Biochemist: The target is a C-type lectin domain-containing protein from turtles (Testudinoidea), possibly just one domain of it: LPLSKSGKGSECKLCPRHWVLHMDKCYWVSKENKYWRSGRDDCSQRGSDLLVIQDREELVKNNLTGNQNPVWIGLSTTSSGRMWTWVDGSKFTVSGPAEETSCAAVKKTQIKSEICNTHYKWICQKEAVLI

The starting binder is a nanobody: QVQLQESGGGLVQAGGSLRLSCVASGRLPENRVLVWFRQAPGKERKFVAAIFLEFTMYAESVKGRFTISRDNAKNTVHLQMNSLKPEDTAVYYCHSFNRKTGEEYWGKGTQVTVSS

Backbone model:
């Protein structure tokens, strides 16, 4: 597989072909539009999961998100039924119950609450492989 | 220990505007989620808006009317509330959550009352 490299010194980190390497992680944006769950399942089949936004470096990588349409990320209320939770199990907020099951998509810098059975592109992320 | 203090609440006519502020007593790292919640009398506390890094998120009921923003130099988060409606009447709470540690802080709330 062709490899992307990042970093300095002796460390070399690799991503699969067509994935974008940034620091320790690989990112990929789908070409298809699917429901949130279908996008998550696709990420799982690629050895990854939907995007979890963790720190400032994530903003640079989000140049992969569309400016016209939202793109699914790994945030929803489907896991807890009551609060927004990332797919890695961490919480986004601690709040009272959500009125409906919702999923999150990103457009530019806005995280949008969307109906999970909407067709959007999605972003997968996984750890880069250290050589 | 961080403490959060809301201000800017009050009585306003429908269609009016208010700007809420929440000041933290200590530095809030940029990777914390800063959230406004509201609780109407007899209702559960509900999410209003959040800011995390440069990302914002809004409840559907406030989209296009409310804007959350952050002033890191002043350790402050704001909620600009325009086109207010009587159903926006609630106690508004500022909340800070660290997703890595589970550490959270709540303000004591500020009352917003929107009269018809």
């Amino acid at each position: 597989l062709p490899l992307s490299k990042s970093g300095k010194g002796s460390e070399c980190k690799l991503c699969p072909r067509h994935w974008v390497l940034h620091m320790d992680k690989c990112y990929w944006v789908s070409k298809e539009n699917k429901y949130w769950r279908s996008g998550r399942d696709d990420c799982s089949q690629r050895g990854s999961d939907l995007l979890v936004i963790q720190d400032r470096e994530e903003l640079v990588k989000n140049n992969l998100t569309g400016n016209q349409n939202p793109v699914w990320i790994g945030l929803s209320t489907t896991s807890s039924g009551r609060m927004w939770t990332w797919v890695d199990g961490s919480k986004f907020t601690v709040s009272g119950p959500a009125e409906e099951t919702s999923c999150a998509a990103v457009k530019k810098t806005q995280i949008k609450s969307e109906i999970c059975n909407t067709h959007y592109k999605w972003i997968c992320q996984k750890e880069a492989v250290l050589i | 220990q961080v403490q959060l203090q809301e201000s800017g609440g009050g009585l306003v006519q429908a269609g009016g505007s208010l700007r809420l502020s929440c000041v933290a007593s200590g530095r809030l790292p940029e990777n914390r989620v800063l959230v406004w919640f509201r609780q109407a009398p007899g209702k559960e506390r509900k999410f209003v808006a959040a800011i995390f890094l440069e990302f914002t998120m809004y409840a559907e009921s406030v989209k296009g009317r409310f804007t959350i923003s952050r002033d890191n130099a002043k350790n402050t988060v704001h909620l600009q509330m325009n086109s207010l409606k009587p159903e926006d009447t609630a106690v508004y709470y500022c909340h800070s959550f660290n997703r890595k540690t589970g550490e959270e802080y709540w303000g004591k709330g500020t009352q917003v009352t929107v009269s018809s």

How does it sit?

Structural biologist: Numbering sequentially along each chain, the binder's CDR2 lays Phe52, Phe55 and Met57 over a hydrophobic patch that includes target Ile53, Leu59, Phe92 and Ile111. CDR3 meets the target loop from Asp88 to Val94, while binder Glu30 and Glu54 pair with target Arg56. All structures and binding outcomes here are computed, not measured.

Biochemist: The first step is R99A. Arg99 lies against target Trp86, forms a salt bridge with Asp88 and hydrogen-bonds to Ser90.

Structural biologist: It comes out behind in the prediction. Alanine only grazes target Ser90 and Lys91, and the likely cost is that nothing replaces arginine's polar contacts.

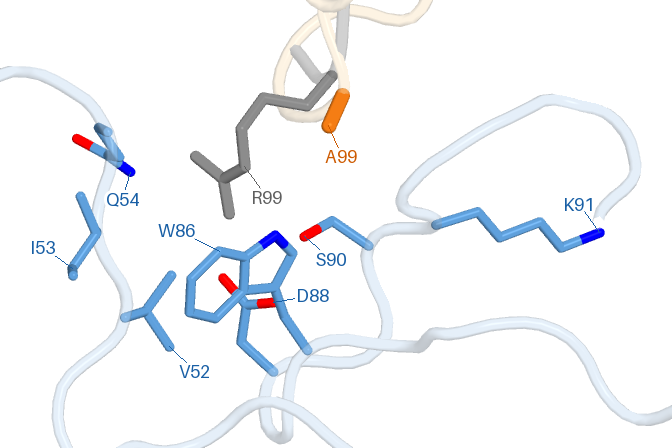
R99A near target Trp86, Asp88 and Ser90, with the old side chain gray, the new one orange and target residues blue. The close-ups each come from a single predicted structure, whose polar contacts are dashed; only those that persist from model to model count as bonds in the text.

Biochemist: And R99I, replacing that same arginine?

Structural biologist: Predicted affinity is far lower, with no reliable placement of the binder. A branched hydrocarbon probably suits this partly polar site poorly.

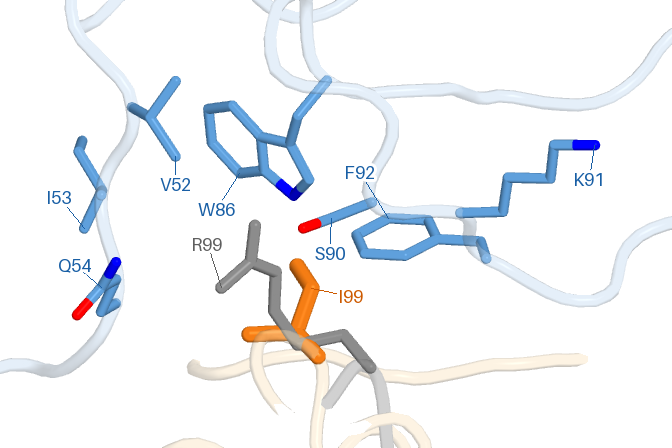
R99I near target Gln54, Trp86 and Ser90.

Biochemist: What about F52N? Phe52 rests on target Ile53 and Phe92.

Structural biologist: That is expected to hurt badly, and the pose becomes uncertain. A small amide presumably cannot cover those nonpolar residues as a ring does.

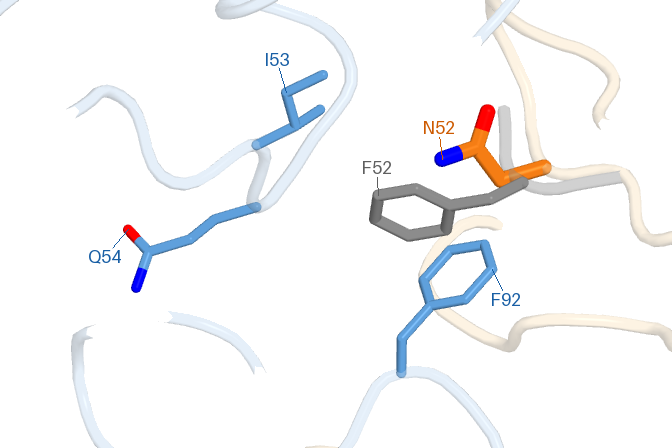
F52N overlaid on the earlier pose, near target Ile53 and Phe92.

Biochemist: Next is A50S+E54Y+Y58W. Ala50 brushes target Phe92, Glu54 contacts target Arg56 and Leu59, and Tyr58 skims target Gln110.

Structural biologist: The trio falls far behind in the prediction, without a dependable pose. Lost charge or added bulk could be responsible, but the edits cannot be separated.

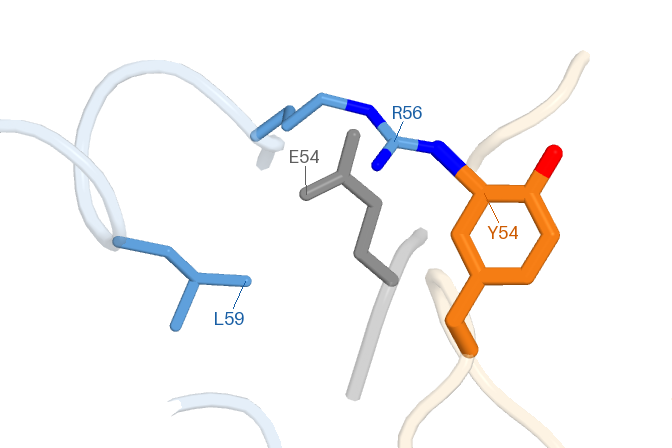
E54Y near target Arg56 and Leu59.

Biochemist: And F55N? Phe55 nestles among target Ile53, Leu59, Val106, Thr109 and Ile111.

Structural biologist: It is predicted to impair binding severely, and no clear pose emerges. Burying an amide in that greasy pocket would likely shed water with little in return.

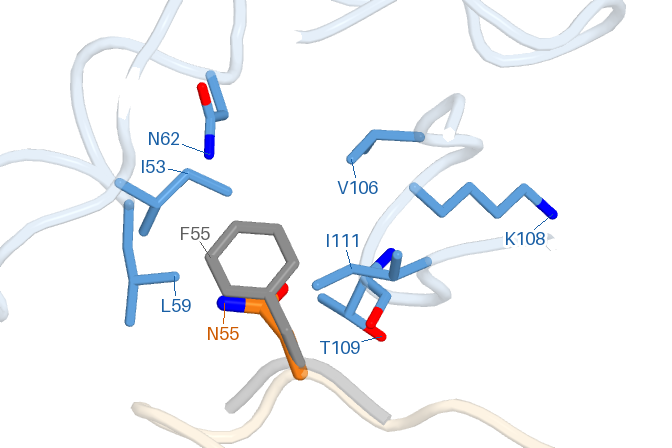
F55N overlaid on the earlier pose, near target Ile53, Leu59, Val106 and Ile111.

Biochemist: F52L+L53I+F55R changes both those rings, plus binder Leu53, which leans on target Asp55 and Arg56.

Structural biologist: Predicted affinity is much lower and the docking unresolved. A charge in the hydrophobic pocket is a plausible cause, though any of these edits could contribute.

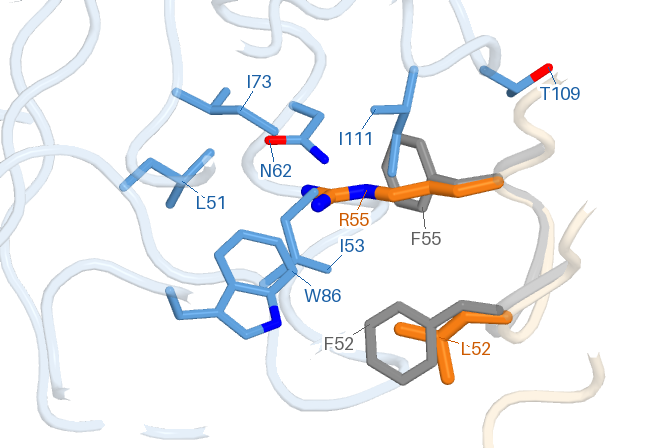
F55R and F52L overlaid on the earlier pose, near target Ile53, Trp86 and Ile111.

Biochemist: What of E54N+T56Q+H95I? Glu54 pairs with target Arg56, Thr56 bonds backbone to backbone with target Thr109 and Ile111, and His95 touches target Val94.

Structural biologist: The prediction is about level, so the starting design stays. Binder Gln56 has no lasting contact and Ile95 hardly reaches target Val94. However, binder Asn54 meets target Gln110 and hydrogen-bonds to the Ile111 backbone, while binder Arg99 bonds to target Gln54. These gains may offset the losses.

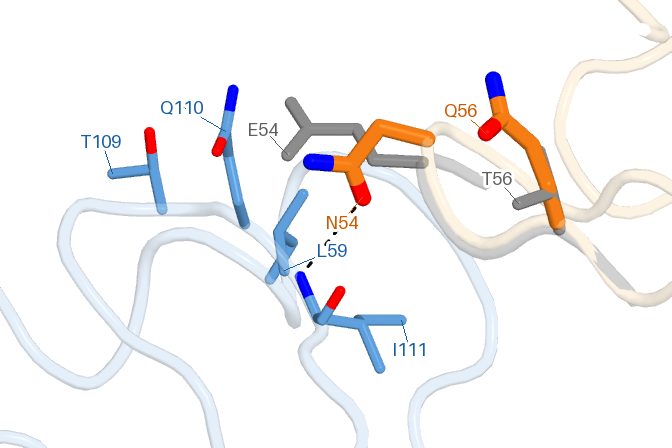
E54N and T56Q near target Thr109, Gln110 and Ile111, with the old binder overlaid on the new pose.

Biochemist: And V35R, where valine just brushes target Thr93?

Structural biologist: It is expected to hurt greatly, leaving no trustworthy pose. Valine's slight contact doesn't explain that; perhaps a long, charged side chain has no room here.

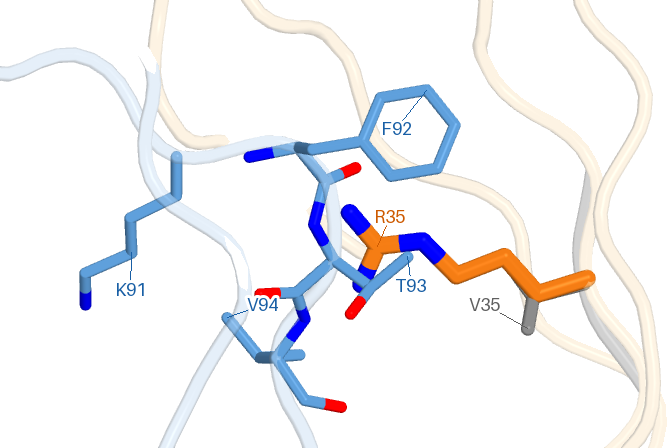
V35R overlaid on the earlier pose, near target Phe92, Thr93 and Val94.

Biochemist: Now N31G+T56M+R99Y. Asn31 grazes target Gln54, Thr56 has its backbone bonds, and Arg99 reaches target Trp86, Asp88 and Ser90.

Structural biologist: This comes out far behind, with the predicted placement in doubt. That fits position 99 disliking bulky, uncharged residues, but doesn't isolate the cause.

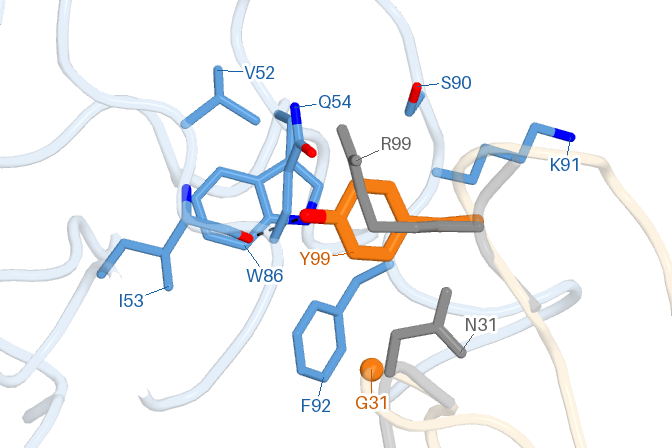
R99Y and N31G near target Gln54, Trp86 and Ser90.

Biochemist: What does F52R do, replacing the ring against target Ile53 and Phe92?

Structural biologist: Predicted affinity drops sharply, and the binder finds no settled position. Arginine has size, but its charge probably suits those nonpolar neighbours badly.

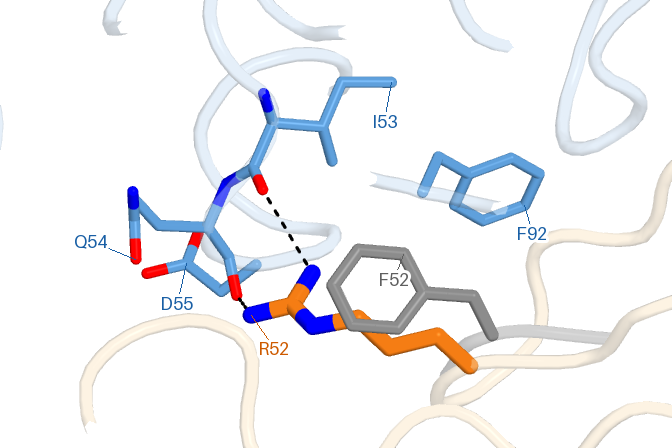
F52R near target Ile53, Gln54 and Phe92.

Biochemist: And F97L? Phe97 sits against target Lys91 and Val94.

Structural biologist: It comes out far ahead in the prediction and becomes the best design so far. Leu97 contacts target Lys91, Phe92 and Thr93, and binder Arg99 gains a backbone-to-backbone hydrogen bond with target Lys91, although binder Phe47 leaves target Thr93. The smaller side chain may let CDR3 settle closer to this loop.

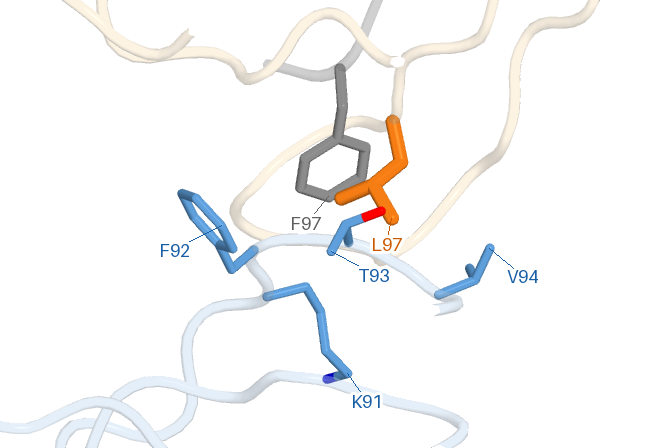
F97L near target Lys91, Phe92, Thr93 and Val94.

Biochemist: On that background, F52Y. Phe52 now touches target Ile53, Trp86, Phe92 and Ile111.

Structural biologist: It is predicted to improve binding and is kept. Tyrosine retains the contacts with target Ile53, Trp86 and Phe92 and adds a hydrogen bond to the Ile53 backbone. Binder Met57 also reaches target Ser113. The likely advantage is a polar group that finds a partner while the aromatic ring stays.

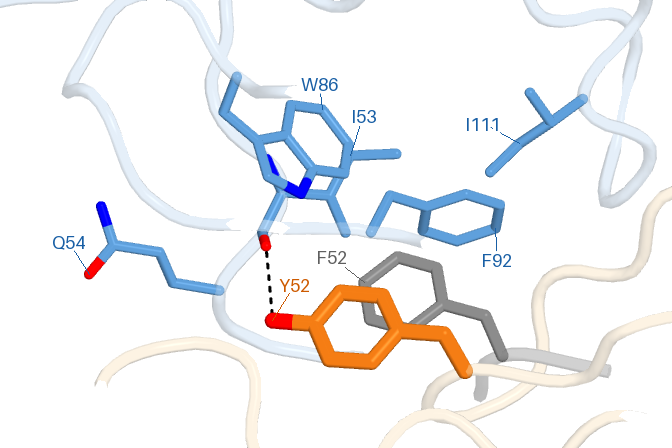
F52Y near target Ile53, Trp86 and Phe92.

Biochemist: Then E30D+F55L+N98H. In this design Glu30 and Asn98 have no persistent target contact, and Phe55 occupies its hydrophobic pocket.

Structural biologist: Predicted affinity is higher, so all three edits carry forward. Asp30 forms a salt bridge with target Arg56, Leu55 touches the same pocket residues, and His98 makes no steady contact. Binder Glu44 also pairs with target Arg82, and binder Arg99 bonds to target Gln54. The added polar contacts may help, but no single edit can be credited.

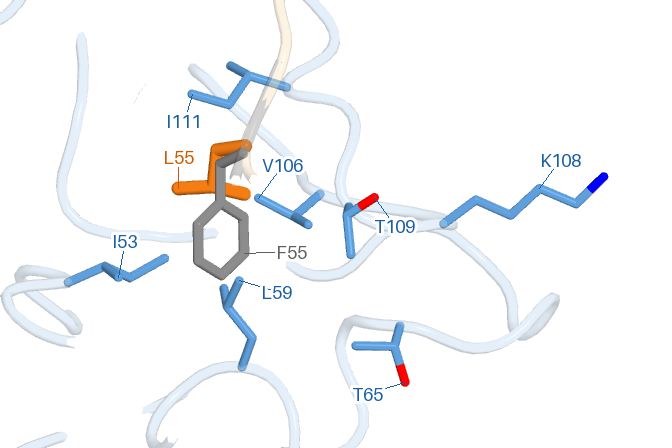
F55L near target Ile53, Leu59, Val106 and Ile111.

Biochemist: What about L55M? Leu55 contacts target Ile53, Leu59, Val106, Thr109 and Ile111.

Structural biologist: The prediction is essentially unchanged, and leucine stays. Methionine trades target Ile53 for Gln110 and keeps the rest, suggesting the pocket accepts several sizeable hydrophobic shapes.

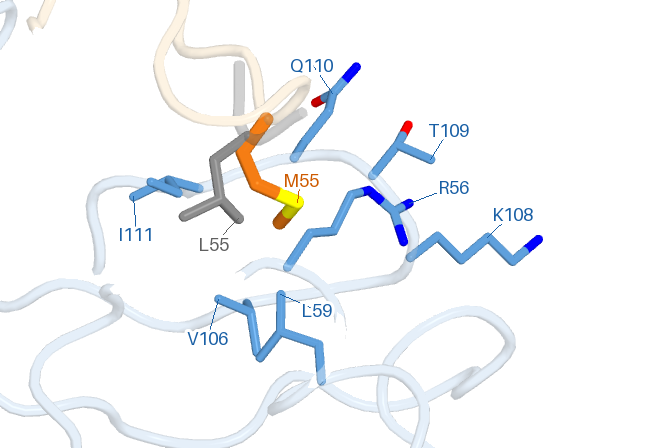
L55M near target Leu59, Val106, Gln110 and Ile111.

Biochemist: And L55P, for that same leucine in the pocket?

Structural biologist: It is expected to hurt severely, and no convincing pose remains. Proline is nonpolar but short, and it may distort the backbone beside binder Thr56.

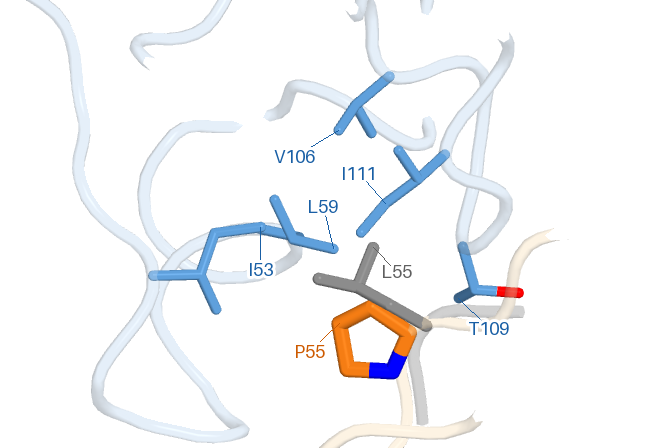
L55P near target Ile53, Leu59, Val106 and Ile111.

Biochemist: Next, R99G. Arg99 now engages target Gln54, Trp86, Asp88 and Ser90, plus the Lys91 backbone.

Structural biologist: It comes out about even in the prediction, so arginine stays. Glycine keeps the backbone bond, while binder Lys100 takes over the salt bridge to target Asp88 and touches Ser90. Binder Phe47 and Met57 lose contact around target Pro97. Glycine's flexibility may permit a handover unseen with alanine, though that edit was made on a different background.

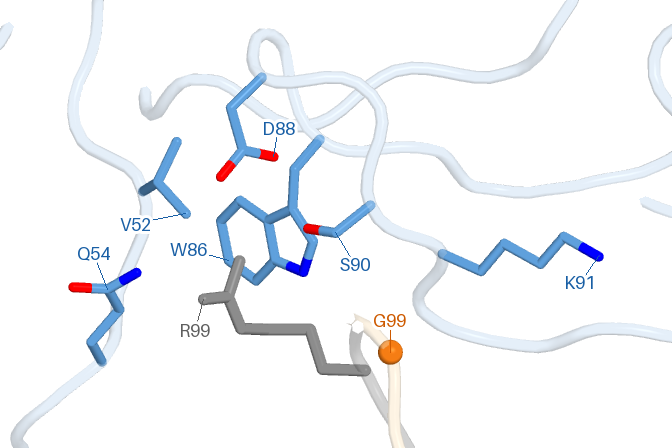
R99G near target Trp86, Asp88, Ser90 and Lys91.

Biochemist: And L55Q+M57V+Y58R? Leu55 fills the pocket, Met57 lies against target Trp84, Pro97 and Ile111, and Tyr58 skims target Pro97 and Gln110.

Structural biologist: Together they are predicted to impair binding heavily, with no credible pose. Glutamine at 55 echoes the earlier polar replacements, but the other edits may share the blame.

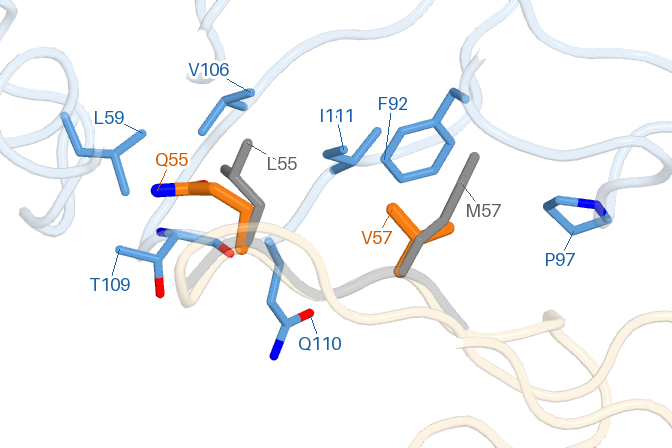
L55Q and M57V overlaid on the earlier pose, near target Leu59, Pro97 and Ile111.

Biochemist: What about M57W, replacing that methionine against target Trp84, Pro97 and Ile111?

Structural biologist: Predicted affinity is lower. Tryptophan keeps target Trp84 and Ile111 and adds Leu75, Phe92, Lys112 and Ser113. But binder Phe37 and Phe47 shift off target Ser95, and binder Glu44 loses its salt bridge to target Arg82. The larger ring seems to gain locally while displacing the framework.

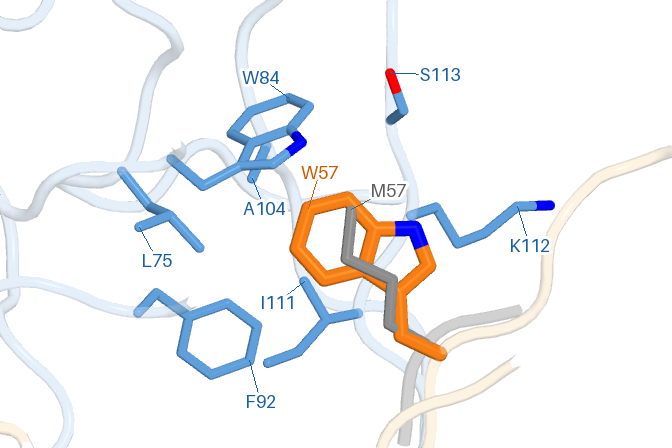
M57W near target Leu75, Trp84, Phe92 and Ile111.

Biochemist: Which design is best overall?

Structural biologist: The one carrying E30D+F52Y+F55L+F97L+N98H, which has a confidently modelled interface and far higher predicted affinity than the start: QVQLQESGGGLVQAGGSLRLSCVASGRLPDNRVLVWFRQAPGKERKFVAAIYLELTMYAESVKGRFTISRDNAKNTVHLQMNSLKPEDTAVYYCHSLHRKTGEEYWGKGTQVTVSS

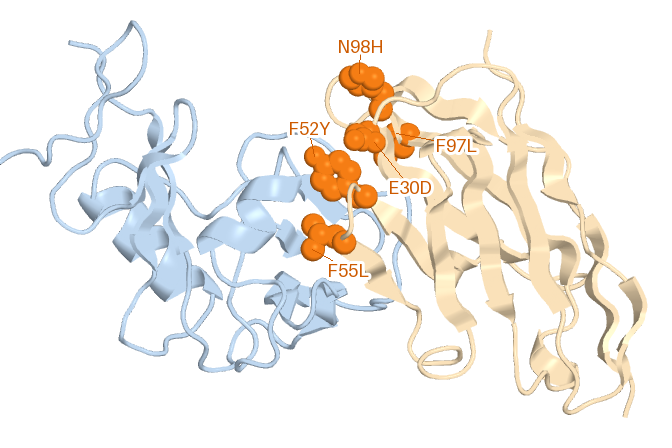
The final complex, with the target pale blue, the binder pale orange and side chains that differ from the start as orange spheres.

Biochemist: So what does this target want from a binder?

Structural biologist: The predictions favor a hydrophobic core fitted to its space. Binder position 52 wants an aromatic ring, preferably tyrosine, which also bonds to the target Ile53 backbone. Position 55 suits leucine or methionine in the pocket around target Leu59, Val106 and Ile111. Leucine is preferred over phenylalanine at 97, against target Lys91 to Thr93, and methionine over tryptophan at 57.

Around that core, the favored design places acidic residues near target Arg56 and Arg82, and a positive charge near target Asp88, supplied by binder Arg99, though Lys100 can stand in. The predictions argue against asparagine or arginine at 52, polar residues or proline at 55, arginine at 35, and alanine or isoleucine at 99.